# Side-chain replacements in a nanobody against an ABM domain-containing protein

The target was an ABM domain-containing protein, or possibly a single domain of it.

Target sequence: MIHVIATIELHAGQRDAFLGEFRKIVAPVLAEPGCLEYGPTLDTVTDIGAQLPARADVVTIVEKWESVEHLKQHLVAPHMEAYRPKVKDMVVKTTLVILDPA

Its site combined a helical surface, where hydrophobic side chains lay among charged ones, with a neighbouring strand and loops that offered backbone hydrogen bonds.

Starting nanobody: QVQLVESGGGLVQAGGSLRLSCAVSGRTLSIQLSGWFRQAPGKEREFVAGINSDGSITYVADSAKGRFTISRDNAKNSVYLQMDSLKPEDTALYYCAADQWGLLFVAYKIKYWDYWGQGTQVTVSS

Modelled complex:
């Protein structure tokens, strides 16, 4: 089992449009072999002092997969291939952190 | 958007060397993978080499291993293909390509590349 944190930085004003497209793939992704958790999140404002300032133009995808091989199959799934052209002009950059449980 | 402009093509004798350059401009921060493809007359476009955004990971197609090296200079927003020990079968139109998604494990497939240059001709004489 692996954790995946995808940080998606978006052009100003594009976050709602991005989420509209992203939500269309959530159910298909959750149905993929080895998908344990998958969903978009937004920074929330709290009074917890260790928290970094909330980022208005960022969506964080929180994921859990049975293995790296399942993650690779996901990245080339037909619904992912159809999704990418729809969002490519909204995205400034994407970074992934792929983690083993400790 | 991202624009890609290749240069450095030309005529070279077999056994010779050539260095291709790809100048990258526009929204360069979105690029996760850069690479080179080639297309010989009557053949399909094929993957040659790929490099990630910081240059730490490279992949070279089997037909070019040991002869071609991909590199980048981020200060110049440029990607290079050093081609050594050139053979007549290396004759092709060479394309620079770029991708937002960084899928190196399927980089050999054309469909995973978002941006393309117009190409630069390499001709290797016997």
């Amino acid at each position: 089992m692996i954790h995946v944190i995808a940080t998606i930085e978006l052009h100003a004003g594009q976050r709602d449009a991005f989420l509209g497209e992203f939500r269309k793939i959530v159910a298909p992704v959750l149905a993929e072999p080895g998908c344990l958790e998958y969903g978009p999140t937004l920074d929330t404002v709290t009074d917890i002092g260790a928290q970094l300032p909330a980022r208005a133009d960022v969506v964080t995808i929180v994921e859990k997969w049975e293995s790296v091989e399942h993650l690779k199959q996901h990245l080339v799934a037909p619904h992912m291939e159809a999704y990418r052209p729809k969002v490519k002009d909204m995205v400034v950059k994407t970074t992934l952190v792929i983690l083993d449980p400790a | 958007q991202v624009q890609l402009v290749e240069s450095g093509g030309g005529l070279v004798q077999a056994g010779g060397s050539l260095r291709l350059s790809c100048a990258v401009s526009g929204r360069t921060l979105s690029i996760q993978l850069s690479g080179w493809f080639r297309q010989a007359p009557g053949k399909e476009r094929e993957f040659v080499a790929g490099i990630n955004s910081d240059g730490s990971i490279t992949y070279v197609a089997d037909s070019a291993k040991g002869r071609f090296t991909i590199s980048r200079d981020n200060a110049k927003n440029s990607v290079y293909l050093q081609m050594d020990s050139l053979k007549p079968e290396d004759t092709a139109l060479y394309y620079c390509a770029a991708d937002q998604w960084g899928l190196l494990f399927v980089a050999y497939k054309i469909k995973y590349w978002d941006y393309w240059g117009q190409g630069t001709q390499v001709t290797v004489s016997s």

Numbering is sequential along each chain. All structures and binding effects were predicted by a model, so experiments might show something different. Each candidate was compared with its parent, the best design up to that point, and replaced it only if predicted to be better.

## D54S and Y112F

Binder D54, in CDR2, had no steady target contact, while Y112, in CDR3, lay against target V76 and E81 and hydrogen-bonded to E81. The predicted effect was negative. The complex could not be modelled reliably. Losing the tyrosine hydroxyl was a plausible cause, although neither replacement was tested alone.

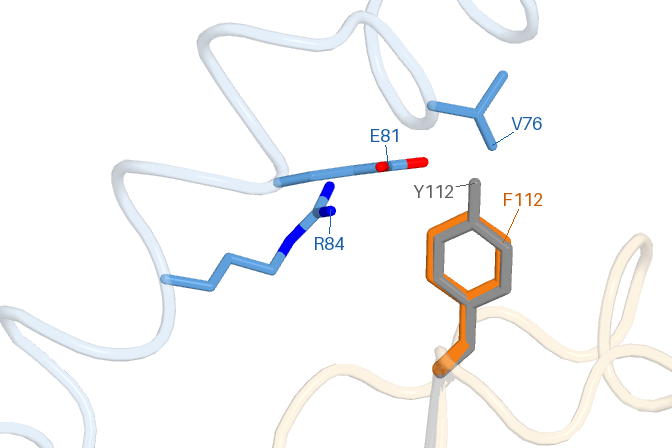
Y112F near target V76, E81 and R84, with the old side chain gray, the new one orange and target residues blue. Here and below, any dashes link polar atoms that lie close in one sampled model; the text goes by what most predictions agree on, which may be fewer bonds.

## L29I and I57K

Binder L29, in CDR1, grazed target V92, and I57, in CDR2, made no lasting contact. This candidate came out ahead in the prediction and became the parent.

I29 lightly touched target H11, K88, V91 and V92, while K57 remained unengaged. Binder T28 gained a backbone hydrogen bond to target H11, and binder S30 and W101 gained packing against target K93 and V91, respectively. Binder Q1 lost its hydrogen bond to target D89. The β-branched isoleucine may have reseated CDR1, but K57 could also have contributed.

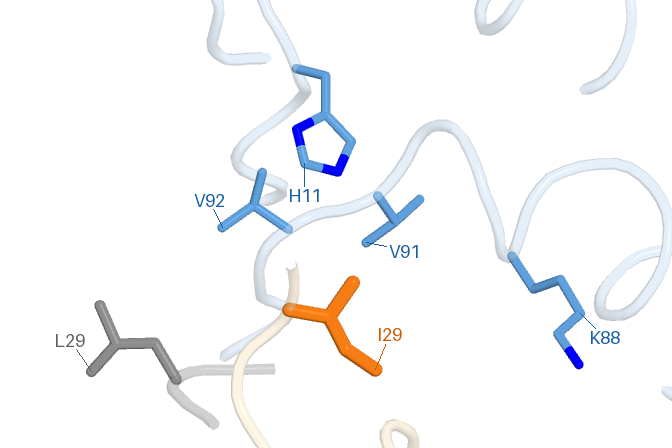
L29I near target H11, K88, V91 and V92, with the old binder laid onto the new pose.

## L103E

In CDR3, L103 rested against target L75. Glutamate was predicted to be severely damaging. No dependable pose emerged, probably because a carboxylate is costly to bury against leucine.

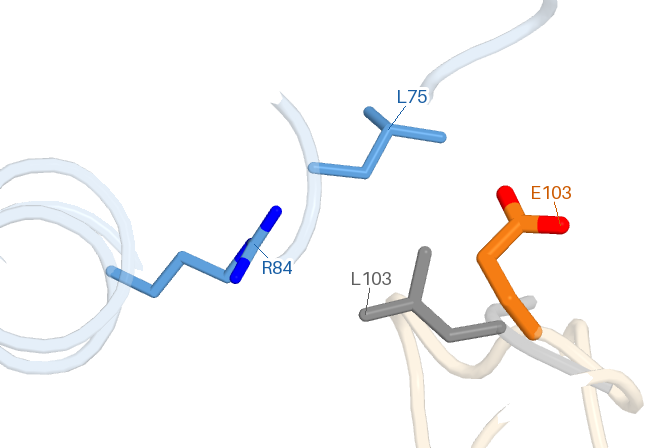
L103E beside target L75 and R84.

## S30F

In CDR1, S30 shared a backbone-to-backbone hydrogen bond with target V92 and leaned on K93. The candidate was expected to be a weaker binder. F30 instead packed against target H11 and V92, and both that hydrogen bond and the one from binder T28 disappeared. The bulky ring may have displaced the loop backbone.

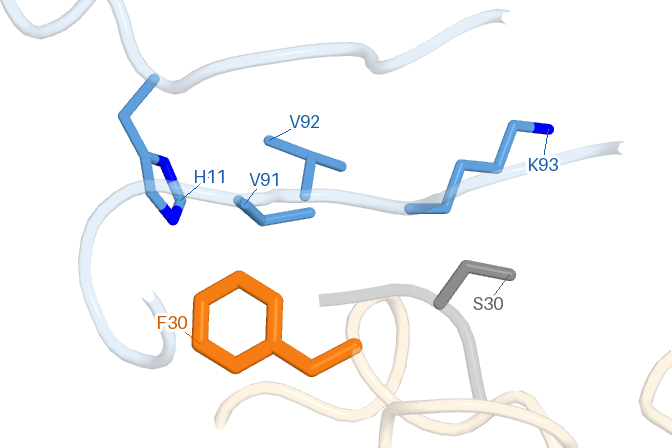
S30F among target H11, V91, V92 and K93.

## Y112V

Valine replaced the binder tyrosine that contacted target V76 and E81. The candidate came out behind in the prediction. V112 made no steady contact, presumably being too short. Binder K111 gained packing against target E81, while binder T28 lost its bond to target H11.

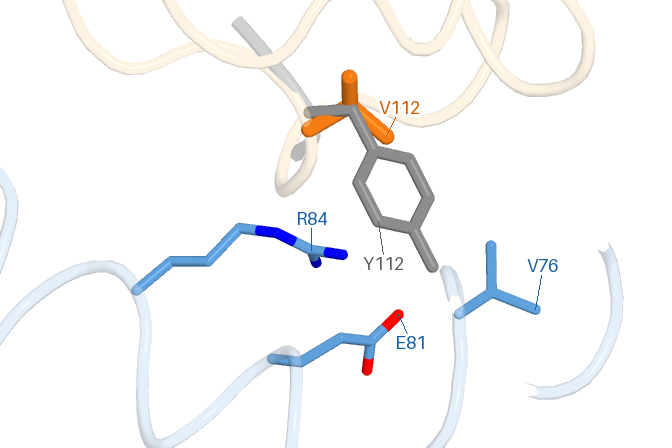
Y112V near target V76, E81 and R84.

## F105E

The ring of F105, in CDR3, covered target K72, L75 and V76. Its replacement was predicted to be strongly deleterious. The binder could not be placed with confidence, suggesting that this helical patch needed a nonpolar partner, despite its lysine.

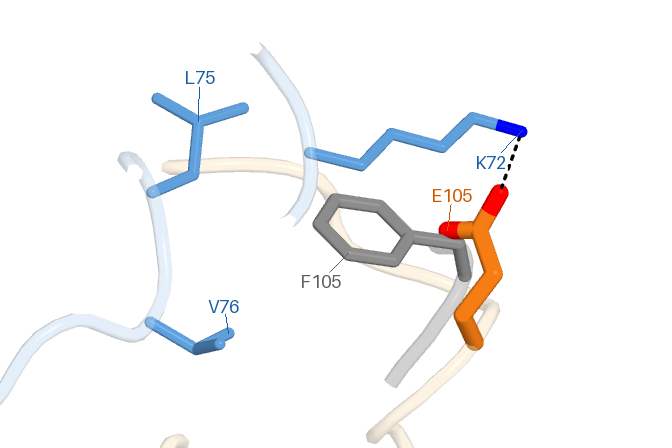
F105E beside target K72, L75 and V76.

## Y112K

Lysine took the place of binder Y112, the partner of target V76 and E81. The predicted effect was strongly negative. The binding geometry became uncertain. Lysine can pair with glutamate, but charge apparently could not substitute for the ring and hydroxyl.

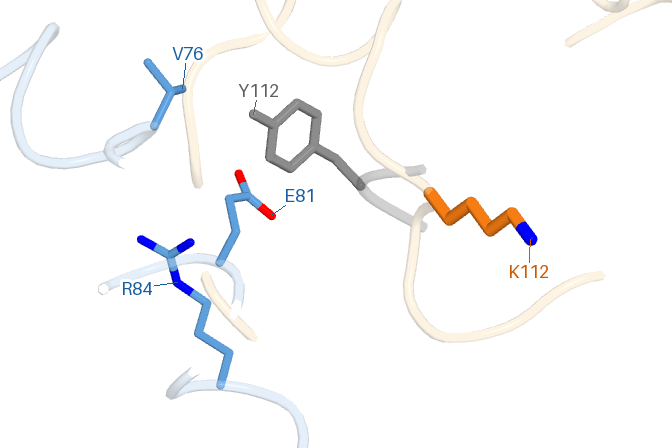
Y112K near target V76, E81 and R84.

## T28L and L103D

In CDR1, the T28 backbone hydrogen-bonded to target H11, while binder L103 met target L75. The pair came out far behind in the prediction. No reliable complex emerged. As with L103E, an acid facing leucine was a likely cause, though T28L may have contributed.

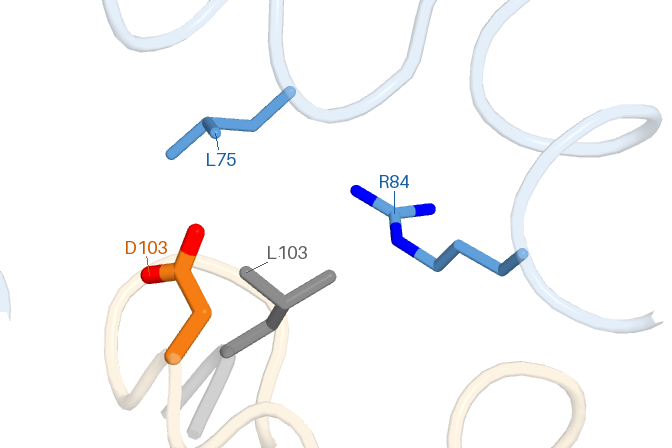
L103D beside target L75 and R84.

## W101E and K111H

In CDR3, W101 lay across target R84, K88 and V91, and K111 formed a salt bridge with target E81. The combination was predicted to be highly damaging. The pose was unresolved. Glutamate removed a broad aromatic surface, and histidine is mostly uncharged at neutral pH, so either could have been responsible.

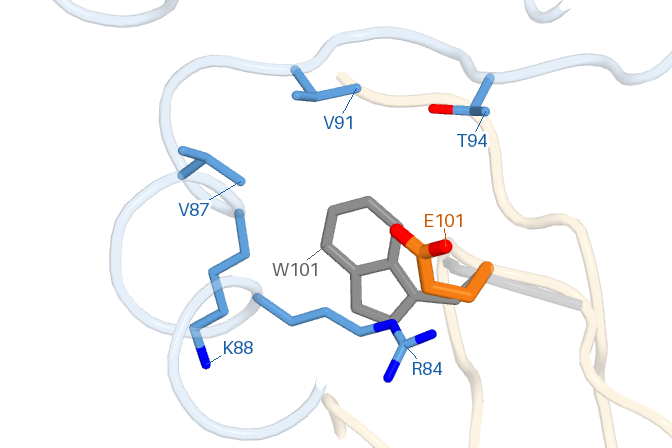
W101E among target R84, V87, K88, V91 and T94.

## Q32L and L103Y

Binder Q32, in CDR1, hydrogen-bonded to the backbone of target T94, and binder L103 touched target L75. A weaker binder was expected from this pair. Its contacts could not be assigned reliably. The leucine side chain cannot hydrogen-bond, and tyrosine may have been too bulky, but the effects were not separated.

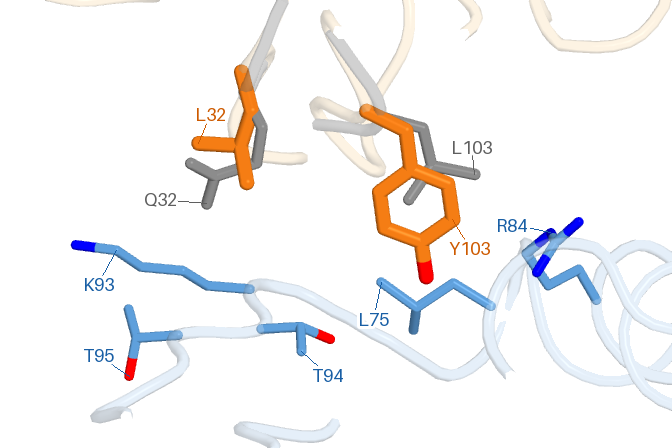
L103Y and Q32L with target L75, R84, K93, T94 and T95.

## Y112H and Y115K

In CDR3, Y112 engaged target V76 and E81, whereas Y115 only brushed target K88. These replacements were predicted to be strongly deleterious. The binder's placement was uncertain. Histidine may have lacked tyrosine's reach, or the new lysine may have repelled target K88.

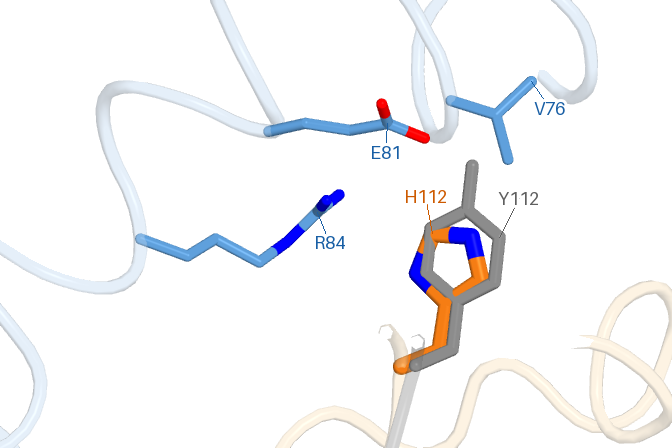
Y112H near target V76, E81 and R84.

## S30D and Y112D

Binder S30 contacted target V92 and K93, and binder Y112 contacted target V76 and E81. The candidate fell far behind in the prediction. No trustworthy pose remained. Aspartate at 112 removed the ring and probably repelled target E81, while the part played by S30D was unknown.

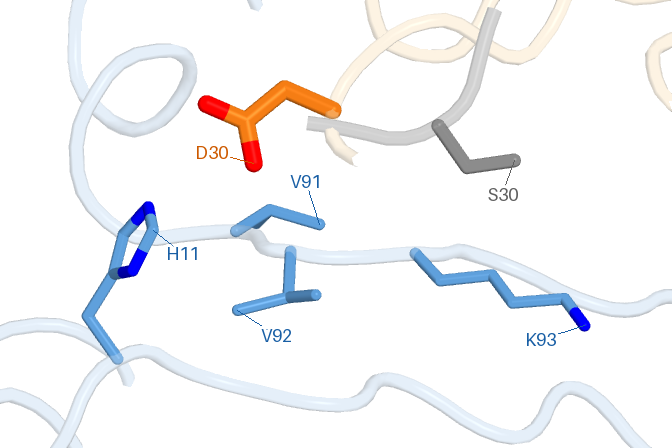
S30D among target H11, V91, V92 and K93.

## S30Q and Q32N

Binder S30 and Q32 hydrogen-bonded to the target backbone at V92 and T94, respectively, and S30 also touched target K93. The pair was predicted to be beneficial and was carried forward.

Q30 and N32 kept those interactions, while binder T28 lost its bond to target H11. Neutral polar side chains seemed compatible with this strand, but the contacts did not explain the gain.

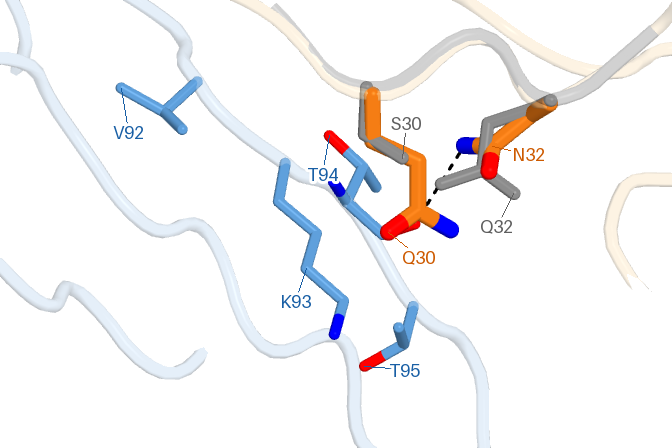
S30Q and Q32N along target V92, K93, T94 and T95.

## I29L and Q100W

In this parent, I29 packed against target V92, and Q100, in CDR3, hydrogen-bonded to the backbone of target K88 and V91. The replacements were predicted to be roughly neutral, and the parent was retained.

The pose shifted. W100 lay against target R84, V87, K88 and V91, and L29 skimmed target V92 and K93. Binder Q30 gained hydrogen bonds to the target backbone at K88 and V91 but lost its packing with K93, while binder W101 lost its packing with target K88 and V91. Gains and losses may have cancelled.

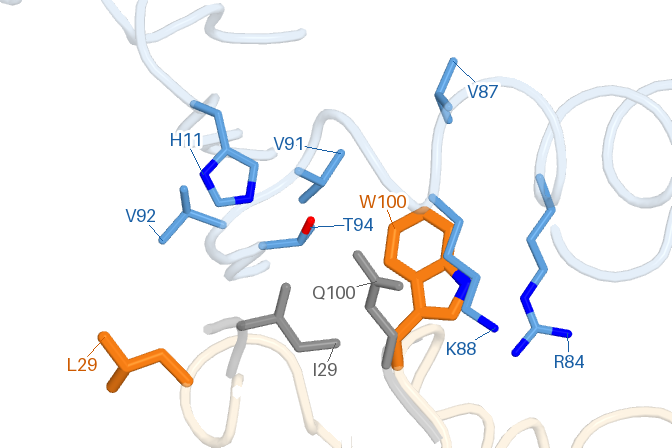
Q100W and I29L with target H11, R84, V87, K88, V91, V92 and T94.

## Q100F and Y112W

Binder Q100 bonded to the target backbone at K88 and V91, and binder Y112 met target V76 and E81. The predicted effect was strongly negative. The modelled arrangement was unreliable. Phenylalanine lacks a hydrogen-bonding side chain, and tryptophan may have fitted the tyrosine site poorly, so either could have mattered.

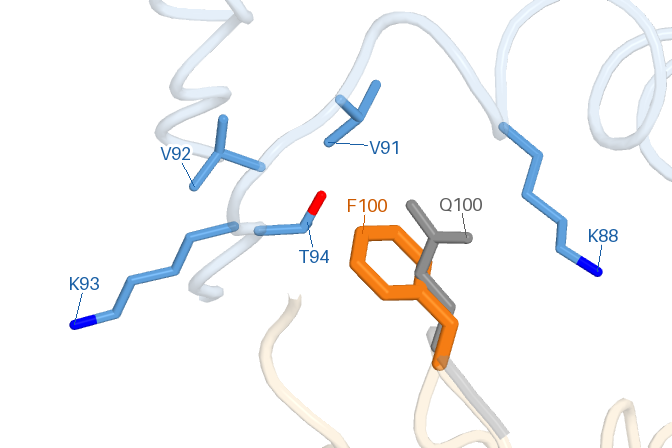
Q100F near target K88, V91, V92, K93 and T94.

## D114Q

In CDR3, D114 rested against target K88. Glutamine was predicted to be highly advantageous and was kept. Q114 only grazed that lysine, so the contacts did not explain the improvement. Removing the charge may have lowered the cost of shedding water or altered the loop's preferred shape.

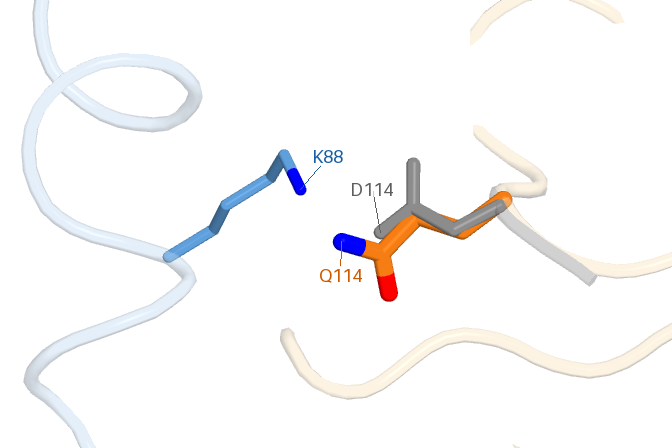
D114Q beside target K88.

## The design with L29I, S30Q, Q32N, I57K and D114Q

The best design overall was expected to be a much stronger binder than the start, and its interface was modelled with confidence.

Final sequence: QVQLVESGGGLVQAGGSLRLSCAVSGRTIQINLSGWFRQAPGKEREFVAGINSDGSKTYVADSAKGRFTISRDNAKNSVYLQMDSLKPEDTALYYCAADQWGLLFVAYKIKYWQYWGQGTQVTVSS

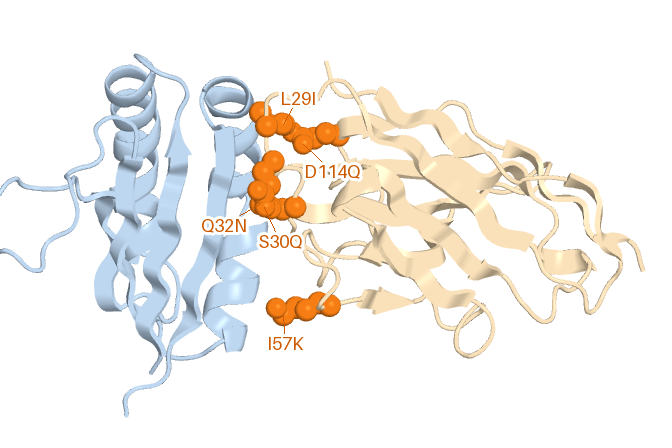
The final complex, with the target pale blue, the binder pale orange and side chains that differ from the start as orange spheres.

## What this target wanted from a binder

On the helical surface, the predictions favored hydrophobic CDR3 side chains: W101 against target R84, V87, K88 and V91, and L103, F105 and V106 over the patch around target L75 and V76. Binder K111 and Y112 engaged target E81, and every candidate lacking that tyrosine fell behind.

Along the strand and adjoining residues, they favored I29 against target V92, with neutral polar residues at binder positions 30, 32 and 100 preserving hydrogen bonds to the target backbone. At binder position 114, glutamine was strongly preferred to aspartate.

The predictions argued against phenylalanine at binder position 30 and against acids in place of the hydrophobic CDR3 contacts, even where a target lysine or arginine lay close by.